# Mutating a nanobody against a BolA family transcriptional regulator

The target is a BolA family transcriptional regulator.

Target sequence: MIEFLEIRGMIQRLIPGARVEVSDMTGTGDHFEILVVSKAFEGKPLMEQHKMVFAALEDEMKDRIHAVKLKTKVK

Starting nanobody, numbered sequentially rather than by an antibody scheme: DVQLVESGGGLVQPGGSLRLSCAASGFTLSDYNMGWFRQAPGKEREFIGAILGGSGSTFYAISEKGRFTISRDNSKNTLYLQMNSLRPEDTAVYYCAKFPASAVGLADDVDYWGQGTLVTVSS

Computed backbone of the complex, before any changes:
């Protein structure tokens, strides 16, 4: 089971300054909906924005995170 | 049009191996999260595992316990599931799944499903 703060920290390490909101979709501690807001997304297609966030999470998806639904915004 | 066509299913003895293929058309497979599910008779579709778009990192449902390996061949736009040490409990229809770039892991978030390929594990 992974804590929301750990998810936020992983994302902010790769996307410094990002605002990260996490919710547990199923209450099981391994299925998350995640909003990431960052100016680093400016000028990038949505697909690239999502890939940036998945890159931050990929190690934990091998273990503690089993489902993710993302939203990304510039501001 | 997006299309996913699974193949490689069949009858196999307990302890045997199979490799399933999923030929994708209408999109670049490596741009999206792709997954495998299975459905035994009378059961809900069960997530097996996925491969992330871009990086190609893989992850698996805990229940498979290291017997299954997901891979892709981007030059053939094809997803694979290597299944080893098969057991009668693995008997199911196996489905290839395309997720949007924003999601992975839940059946409710799948954009497109393949038609399925039947795997029967029996002596």
């Amino acid at each position: 089971m992974i804590e929301f703060l750990e998810i936020r920290g992983m994302i902010q390490r790769l996307i410094p300054g990002a605002r990260v909101e996490v919710s547990d979709m199923t209450g099981t501690g391994d299925h998350f909906e995640i909003l990431v807001v960052s100016k680093a997304f400016e000028g990038k297609p949505l697909m690239e924005q999502h890939k940036m966030v998945f890159a931050a999470l990929e190690d934990e998806m091998k273990d503690r995170i089993h489902a993710v639904k993302l939203k990304t915004k510039v501001k | 049009d997006v299309q996913l066509v699974e193949s490689g299913g069949g009858l196999v003895q307990p302890g045997g191996s199979l490799r399933l293929s999923c030929a994708a058309s209408g999109f670049t497979l490596s741009d999206y999260n792709m997954g495998w599910f299975r459905q035994a008779p009378g059961k809900e579709r069960e997530f097996i595992g996925a491969i992330l778009g871009g990086s190609g990192s893989t992850f698996y449902a805990i229940s498979e316990k290291g017997r299954f390996t997901i891979s892709r061949d981007n030059s053939k736009n094809t997803l694979y599931l290597q299944m080893n040490s098969l057991r009668p409990e693995d008997t199911a229809v196996y489905y290839c799944a395309k997720f949007p770039a924003s999601a992975v892991g839940l059946a409710d978030d799948v954009d497109y499903w393949g038609q399925g390929t039947l795997v029967t594990v029996s002596s």

All structures and effects on binding described here are computed predictions, not laboratory measurements.

## CDR3 and CDR2 near the target's His66 and Ala67

What happens to predicted affinity when the binder's leucine 106 is mutated to tyrosine?

Predicted affinity falls. In the starting design, which is the first baseline, Leu106 of CDR3 rests against the target's Met25, His31 and Ala67. The tyrosine mutant cannot be placed reliably on the target, so its contacts are unknown. A broad, rigid ring may fit this site poorly, and the mutation is dropped.

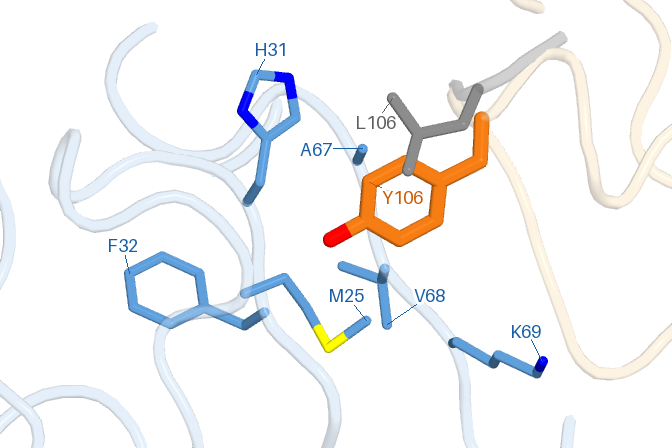
Leucine 106 to tyrosine, with the old side chain in gray, the new one in orange and target residues, including Met25, His31 and Ala67, in blue. Throughout, dashed lines are the polar contacts of just the one model drawn; the text counts only contacts that most of the models share.

For the phenylalanine 59 to tryptophan mutant, in which direction, if any, does modelled binding move?

Modelled binding stays about level. Phe59 in CDR2 lies against the target's Met61 and His66. Tryptophan keeps the Met61 contact, reaches the target's Lys62 and forms a hydrogen bond to the backbone of His66, while the binder's Leu52 loses touch with Met61. The gains and losses may cancel, and the baseline keeps phenylalanine.

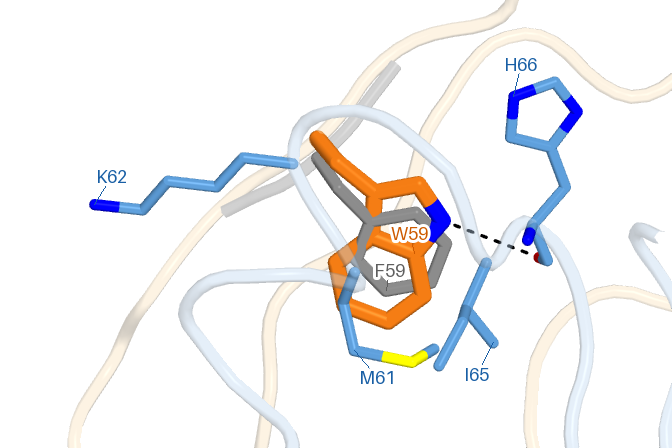
Phenylalanine 59 to tryptophan, beside the target's Met61, Lys62, Ile65 and His66.

Is predicted binding enhanced by mutating leucine 106 to arginine?

Yes, it is predicted to be enhanced, and this mutant becomes the baseline. Arg106 touches the same target residues as leucine did, Met25, His31 and Ala67, while the binder's Leu52 loses contact with the target's Phe54. These contacts do not explain the gain. One possibility is that arginine, more flexible than tyrosine, can lay its carbon chain along the surface and leave its charged tip in water.

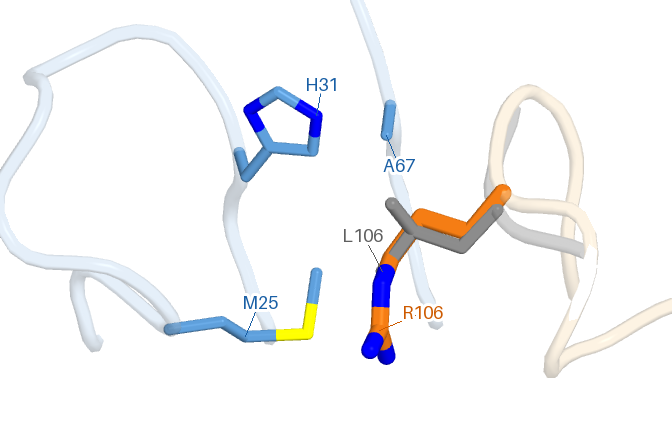
Leucine 106 to arginine, with the target's Met25, His31 and Ala67.

## CDR3 along the target's strand

How does mutating serine 102 to valine affect the binder's computed binding strength?

Computed binding strength decreases sharply. Ser102 sits against the target's His50 and shares a backbone-to-backbone hydrogen bond with Leu70, in a target strand. The valine mutant yields no trustworthy bound structure. Backbone pairing holds two chains close together, so a side chain that branches right beside the backbone may lack room.

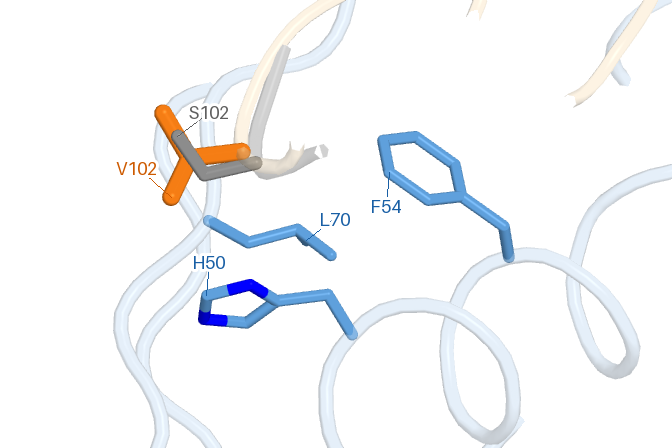
Serine 102 to valine, near the target's His50, Phe54 and Leu70.

Is the serine 102 to leucine mutant expected to bind more tightly than the baseline?

No, it is expected to bind less tightly. Leucine preserves both the contact with the target's His50 and the backbone bond to Leu70, and it also touches the target's Lys69, so the contacts give no clear reason for the decline. Together with the valine result, this suggests that the position prefers a small or polar side chain. Ser102 stays.

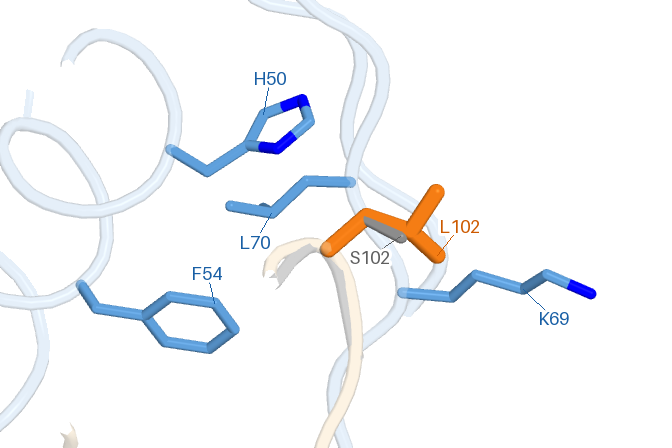
Serine 102 to leucine, among the target's His50, Phe54, Lys69 and Leu70.

What becomes of predicted affinity when glycine 105 is mutated to leucine?

Predicted affinity falls steeply. The binder's Gly105 only grazes the target's His66 and Ala67, yet with leucine there the model finds no convincing way to seat the binder. Glycine may allow a backbone shape or a close approach that leucine cannot, which would make it important despite its light contact. It remains in the baseline.

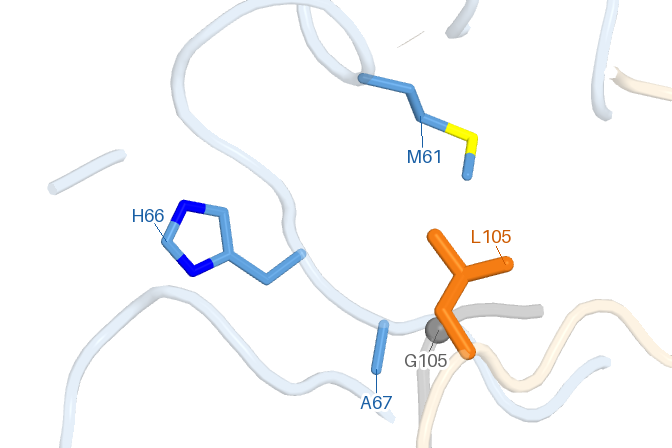
Glycine 105 to leucine, near the target's Met61, His66 and Ala67.

## CDR3 and CDR1 at the target's Met47 and His50

For the alanine 101 to serine mutant, what is the direction of any change in modelled binding?

Upward: modelled binding improves. Ala101 in CDR3 touches Met47, in a target helix. Serine retains that contact and also meets the target's His50, forming a hydrogen bond with it. The added hydroxyl probably helps by giving the histidine a polar partner with very little extra bulk. Ser101 joins Arg106 in the baseline.

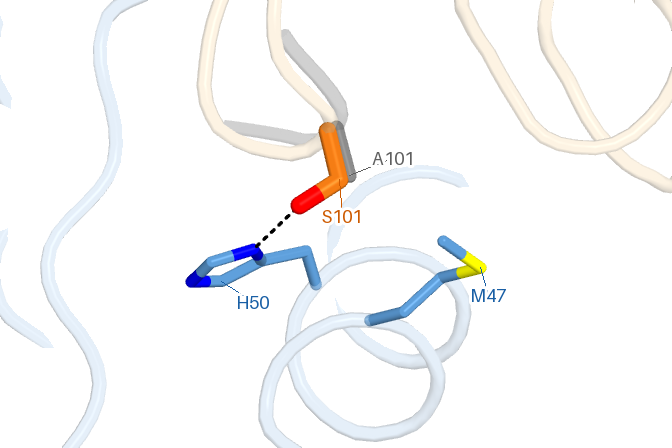
Alanine 101 to serine, with the target's Met47 and His50.

Does mutating serine 101 to valine enhance predicted binding?

No, predicted binding is greatly diminished. Valine still touches the target's Met47, but it no longer nestles against His50 and hydrogen bonds to it only through the backbone. The binder's neighbouring Ser102 also loses its packing against the target's His50 and Leu70. Trading the hydroxyl for a branched, nonpolar group appears to disturb this stretch of the loop, and serine is kept.

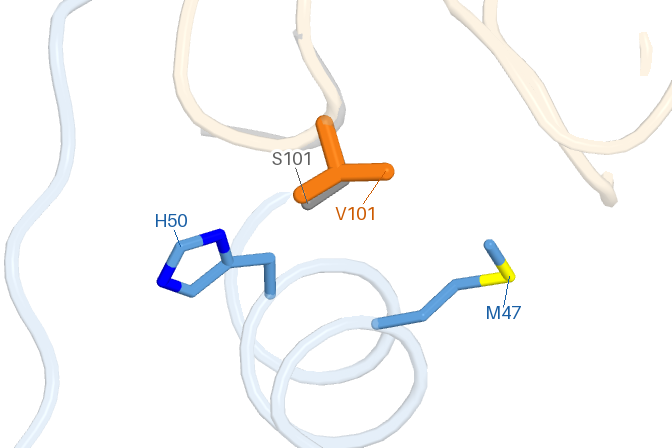
Serine 101 to valine, with the target's Met47 and His50.

What impact does mutating tyrosine 32 to phenylalanine have on computed binding strength?

Computed binding strength is essentially unaffected. At this CDR1 position either ring leans on the target's Met47. Aromatic rings pair well with methionine, and the tyrosine hydroxyl seems to add little. The baseline retains Tyr32.

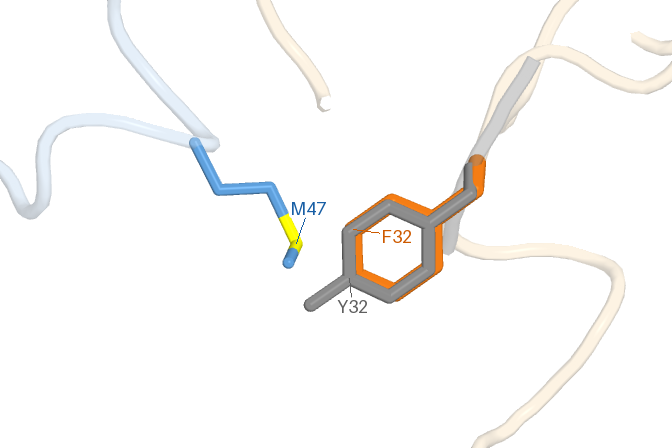
Tyrosine 32 to phenylalanine, beside the target's Met47.

## CDR3 and CDR2 at the target's Lys69, Lys62 and Glu58

Is the aspartate 109 to phenylalanine mutant predicted to bind more tightly than the baseline?

Yes, the prediction is for tighter binding. Asp109 in CDR3 lies against the target's Lys69 and forms a salt bridge with it. Phenylalanine gives up the charge pairing but stays against Lys69 and extends to the target's Met25 and Val68. Covering this nonpolar surface may be worth more than a salt bridge that has to compete with water.

Changes elsewhere could contribute too. The binder's Arg106 gains a hydrogen bond to the target's His31, and the backbone of the binder's Thr58 gains one to the target's Lys62, although the binder's Ser57 loses its bond to the target's Glu58. Phe109 is carried forward with Ser101 and Arg106.

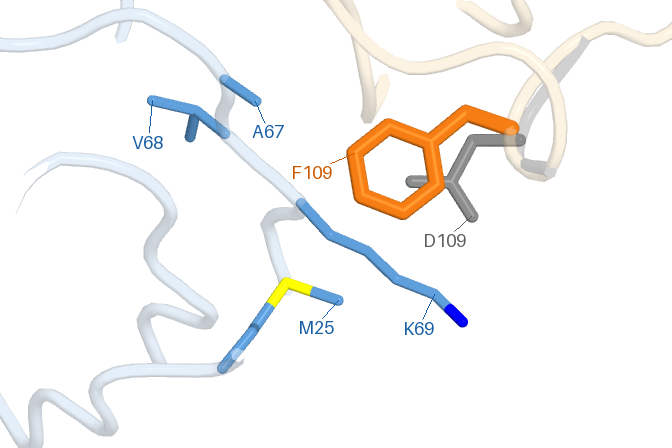
Aspartate 109 to phenylalanine, with the target's Met25, Ala67, Val68 and Lys69.

What happens to predicted affinity when threonine 58 is mutated to glutamine?

Predicted affinity holds steady. Thr58 in CDR2 makes a backbone hydrogen bond to the target's Lys62, whereas glutamine merely brushes that residue. The bond disappears at no evident cost, which suggests it is a minor part of the interface. Thr58 stays.

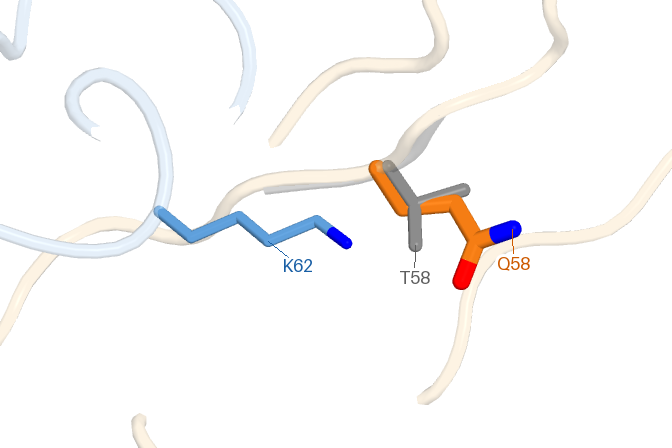
Threonine 58 to glutamine, beside the target's Lys62.

For the phenylalanine 109 to arginine mutant, which way, if either, does modelled binding shift?

Downward: modelled binding deteriorates severely. The mutation removes the ring that covers the target's Met25, Val68 and Lys69, and the resulting complex is too uncertain to read contacts from. A positive charge next to Lys69 is a plausible problem, as is the loss of nonpolar packing. The baseline keeps Phe109.

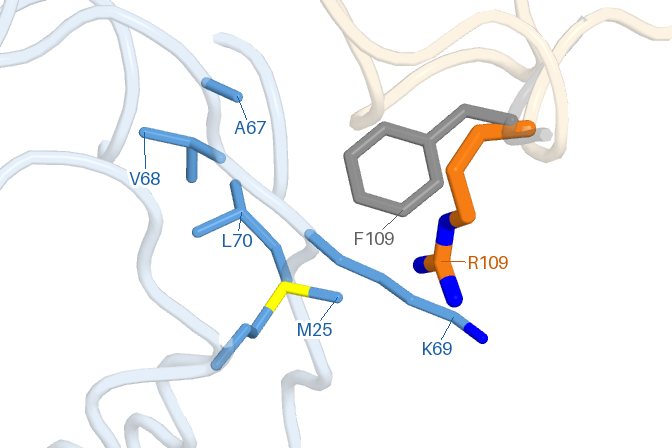
Phenylalanine 109 to arginine, overlaid on the baseline's pose, with target residues including Met25, Val68 and Lys69.

Is predicted binding enhanced in the leucine 52 to arginine mutant?

No, it is predicted to be much diminished. Leu52 in CDR2 touches the target's Phe54 and Glu58 in the current baseline. Arginine touches both as well, but forms no salt bridge with the glutamate. Meanwhile the binder's Ser55 and Thr58 lose their hydrogen bonds to the target's Glu58 and Lys62, respectively, and the binder's Val104 parts from the target's Met61. The long, charged side chain seems to unsettle its neighbours, and Leu52 is retained.

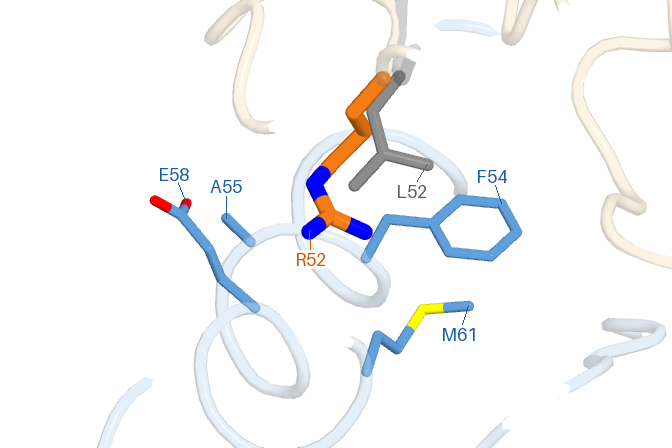
Leucine 52 to arginine, near the target's Phe54, Ala55, Glu58 and Met61.

## CDR3 and CDR1 across the target's helical surface

What is the effect of mutating serine 101 to phenylalanine on computed binding strength?

Computed binding strength decreases. The ring keeps serine's contacts with the target's Met47 and His50 and adds Leu46, but the hydrogen bond to His50 is gone. As in the Val101 mutant, the binder's Ser102 stops packing against the target's His50 and Leu70. Farther off, the binder's Leu52 gains contact with the target's Met61, and the binder's Thr58 loses its bond to the target's Lys62.

Size alone is unlikely to explain this position, since the smaller valine suffers the larger predicted loss. Phenylalanine's extra contacts may partly offset the missing hydroxyl, but Ser101 stays.

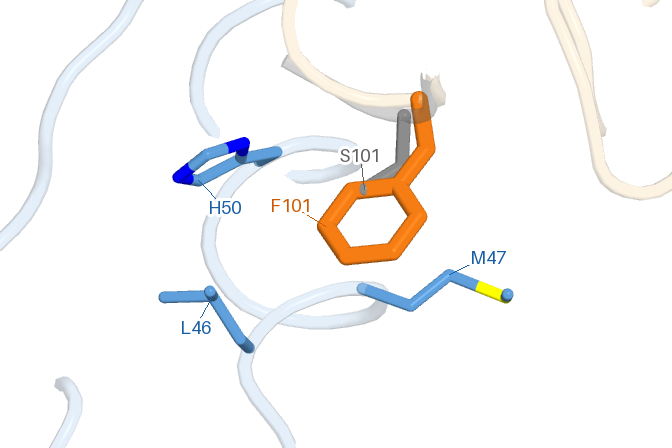
Serine 101 to phenylalanine, with the target's Leu46, Met47 and His50.

Is the aspartate 31 to serine mutant expected to bind more tightly than the baseline?

No, it is expected to bind about as tightly. Asp31 in CDR1 touches the target's Met47 and forms a salt bridge with the target's Lys51. Serine keeps only the Met47 contact, so the charge pair appears to contribute little, perhaps because water serves both partners nearly as well. The baseline is unchanged.

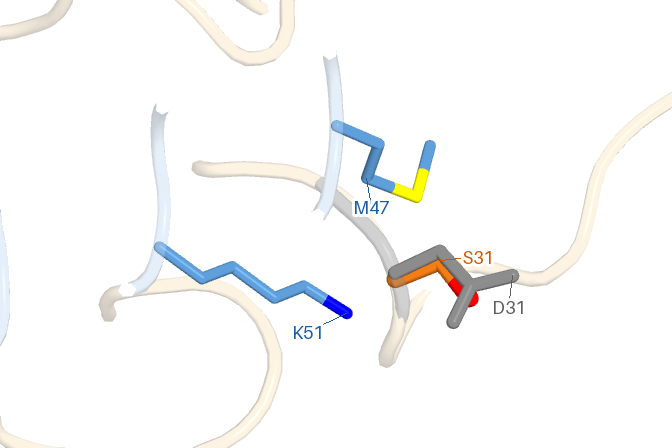
Aspartate 31 to serine, beside the target's Met47 and Lys51.

How does predicted affinity respond when valine 104 is mutated to leucine?

Predicted affinity falls. Val104 in CDR3 fits against the target's Phe54 and Met61 while its backbone pairs with that of the target's Val68. Leucine keeps all of these interactions, and the differences appear in CDR2. There, Ser57 trades its packing against the target's Glu58 for a hydrogen bond, and Thr58 loses its bond to the target's Lys62. The longer side chain may alter how the binder sits, though the contacts do not settle the cause. Val104 is kept.

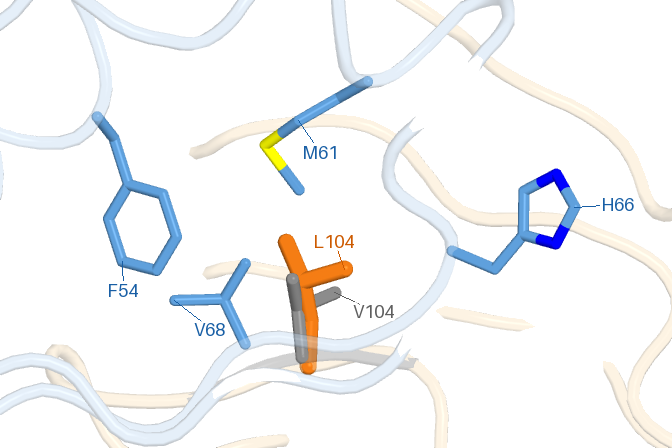
Valine 104 to leucine, among the target's Phe54, Met61, His66 and Val68.

## The whole interface

The best design combines leucine 106 to arginine, alanine 101 to serine and aspartate 109 to phenylalanine, all in CDR3. It is predicted to bind far better than the starting nanobody, and its interface is modelled with confidence.

Final sequence: DVQLVESGGGLVQPGGSLRLSCAASGFTLSDYNMGWFRQAPGKEREFIGAILGGSGSTFYAISEKGRFTISRDNSKNTLYLQMNSLRPEDTAVYYCAKFPSSAVGRADFVDYWGQGTLVTVSS

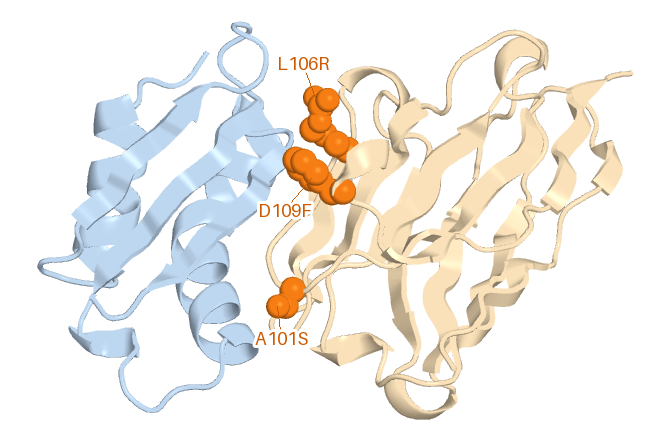
The final complex, with the target in pale blue, the binder in pale orange and the side chains that differ from the start as orange spheres.

The predictions favor a binder whose CDR3 pairs its backbone with the target's Val68 and Leu70 and keeps compact residues along that stretch. They prefer serine at 101 for its hydrogen bond to the target's His50, serine at 102, valine at 104 against the target's Phe54 and Met61, and glycine at 105. Larger side chains suit the positions beyond: a flexible arginine at 106 by the target's His31, and a nonpolar ring at 109 over the target's Met25, Val68 and Lys69.

In CDR2, the predictions favor leucine over arginine at 52 and accept either phenylalanine or tryptophan at 59. Binder positions 31, 32 and 58 each tolerate the one substitution tried. The changes to avoid, according to the predictions, are bulkier nonpolar residues at 101, 102, 104 and 105, tyrosine at 106, and arginine at 52 or 109.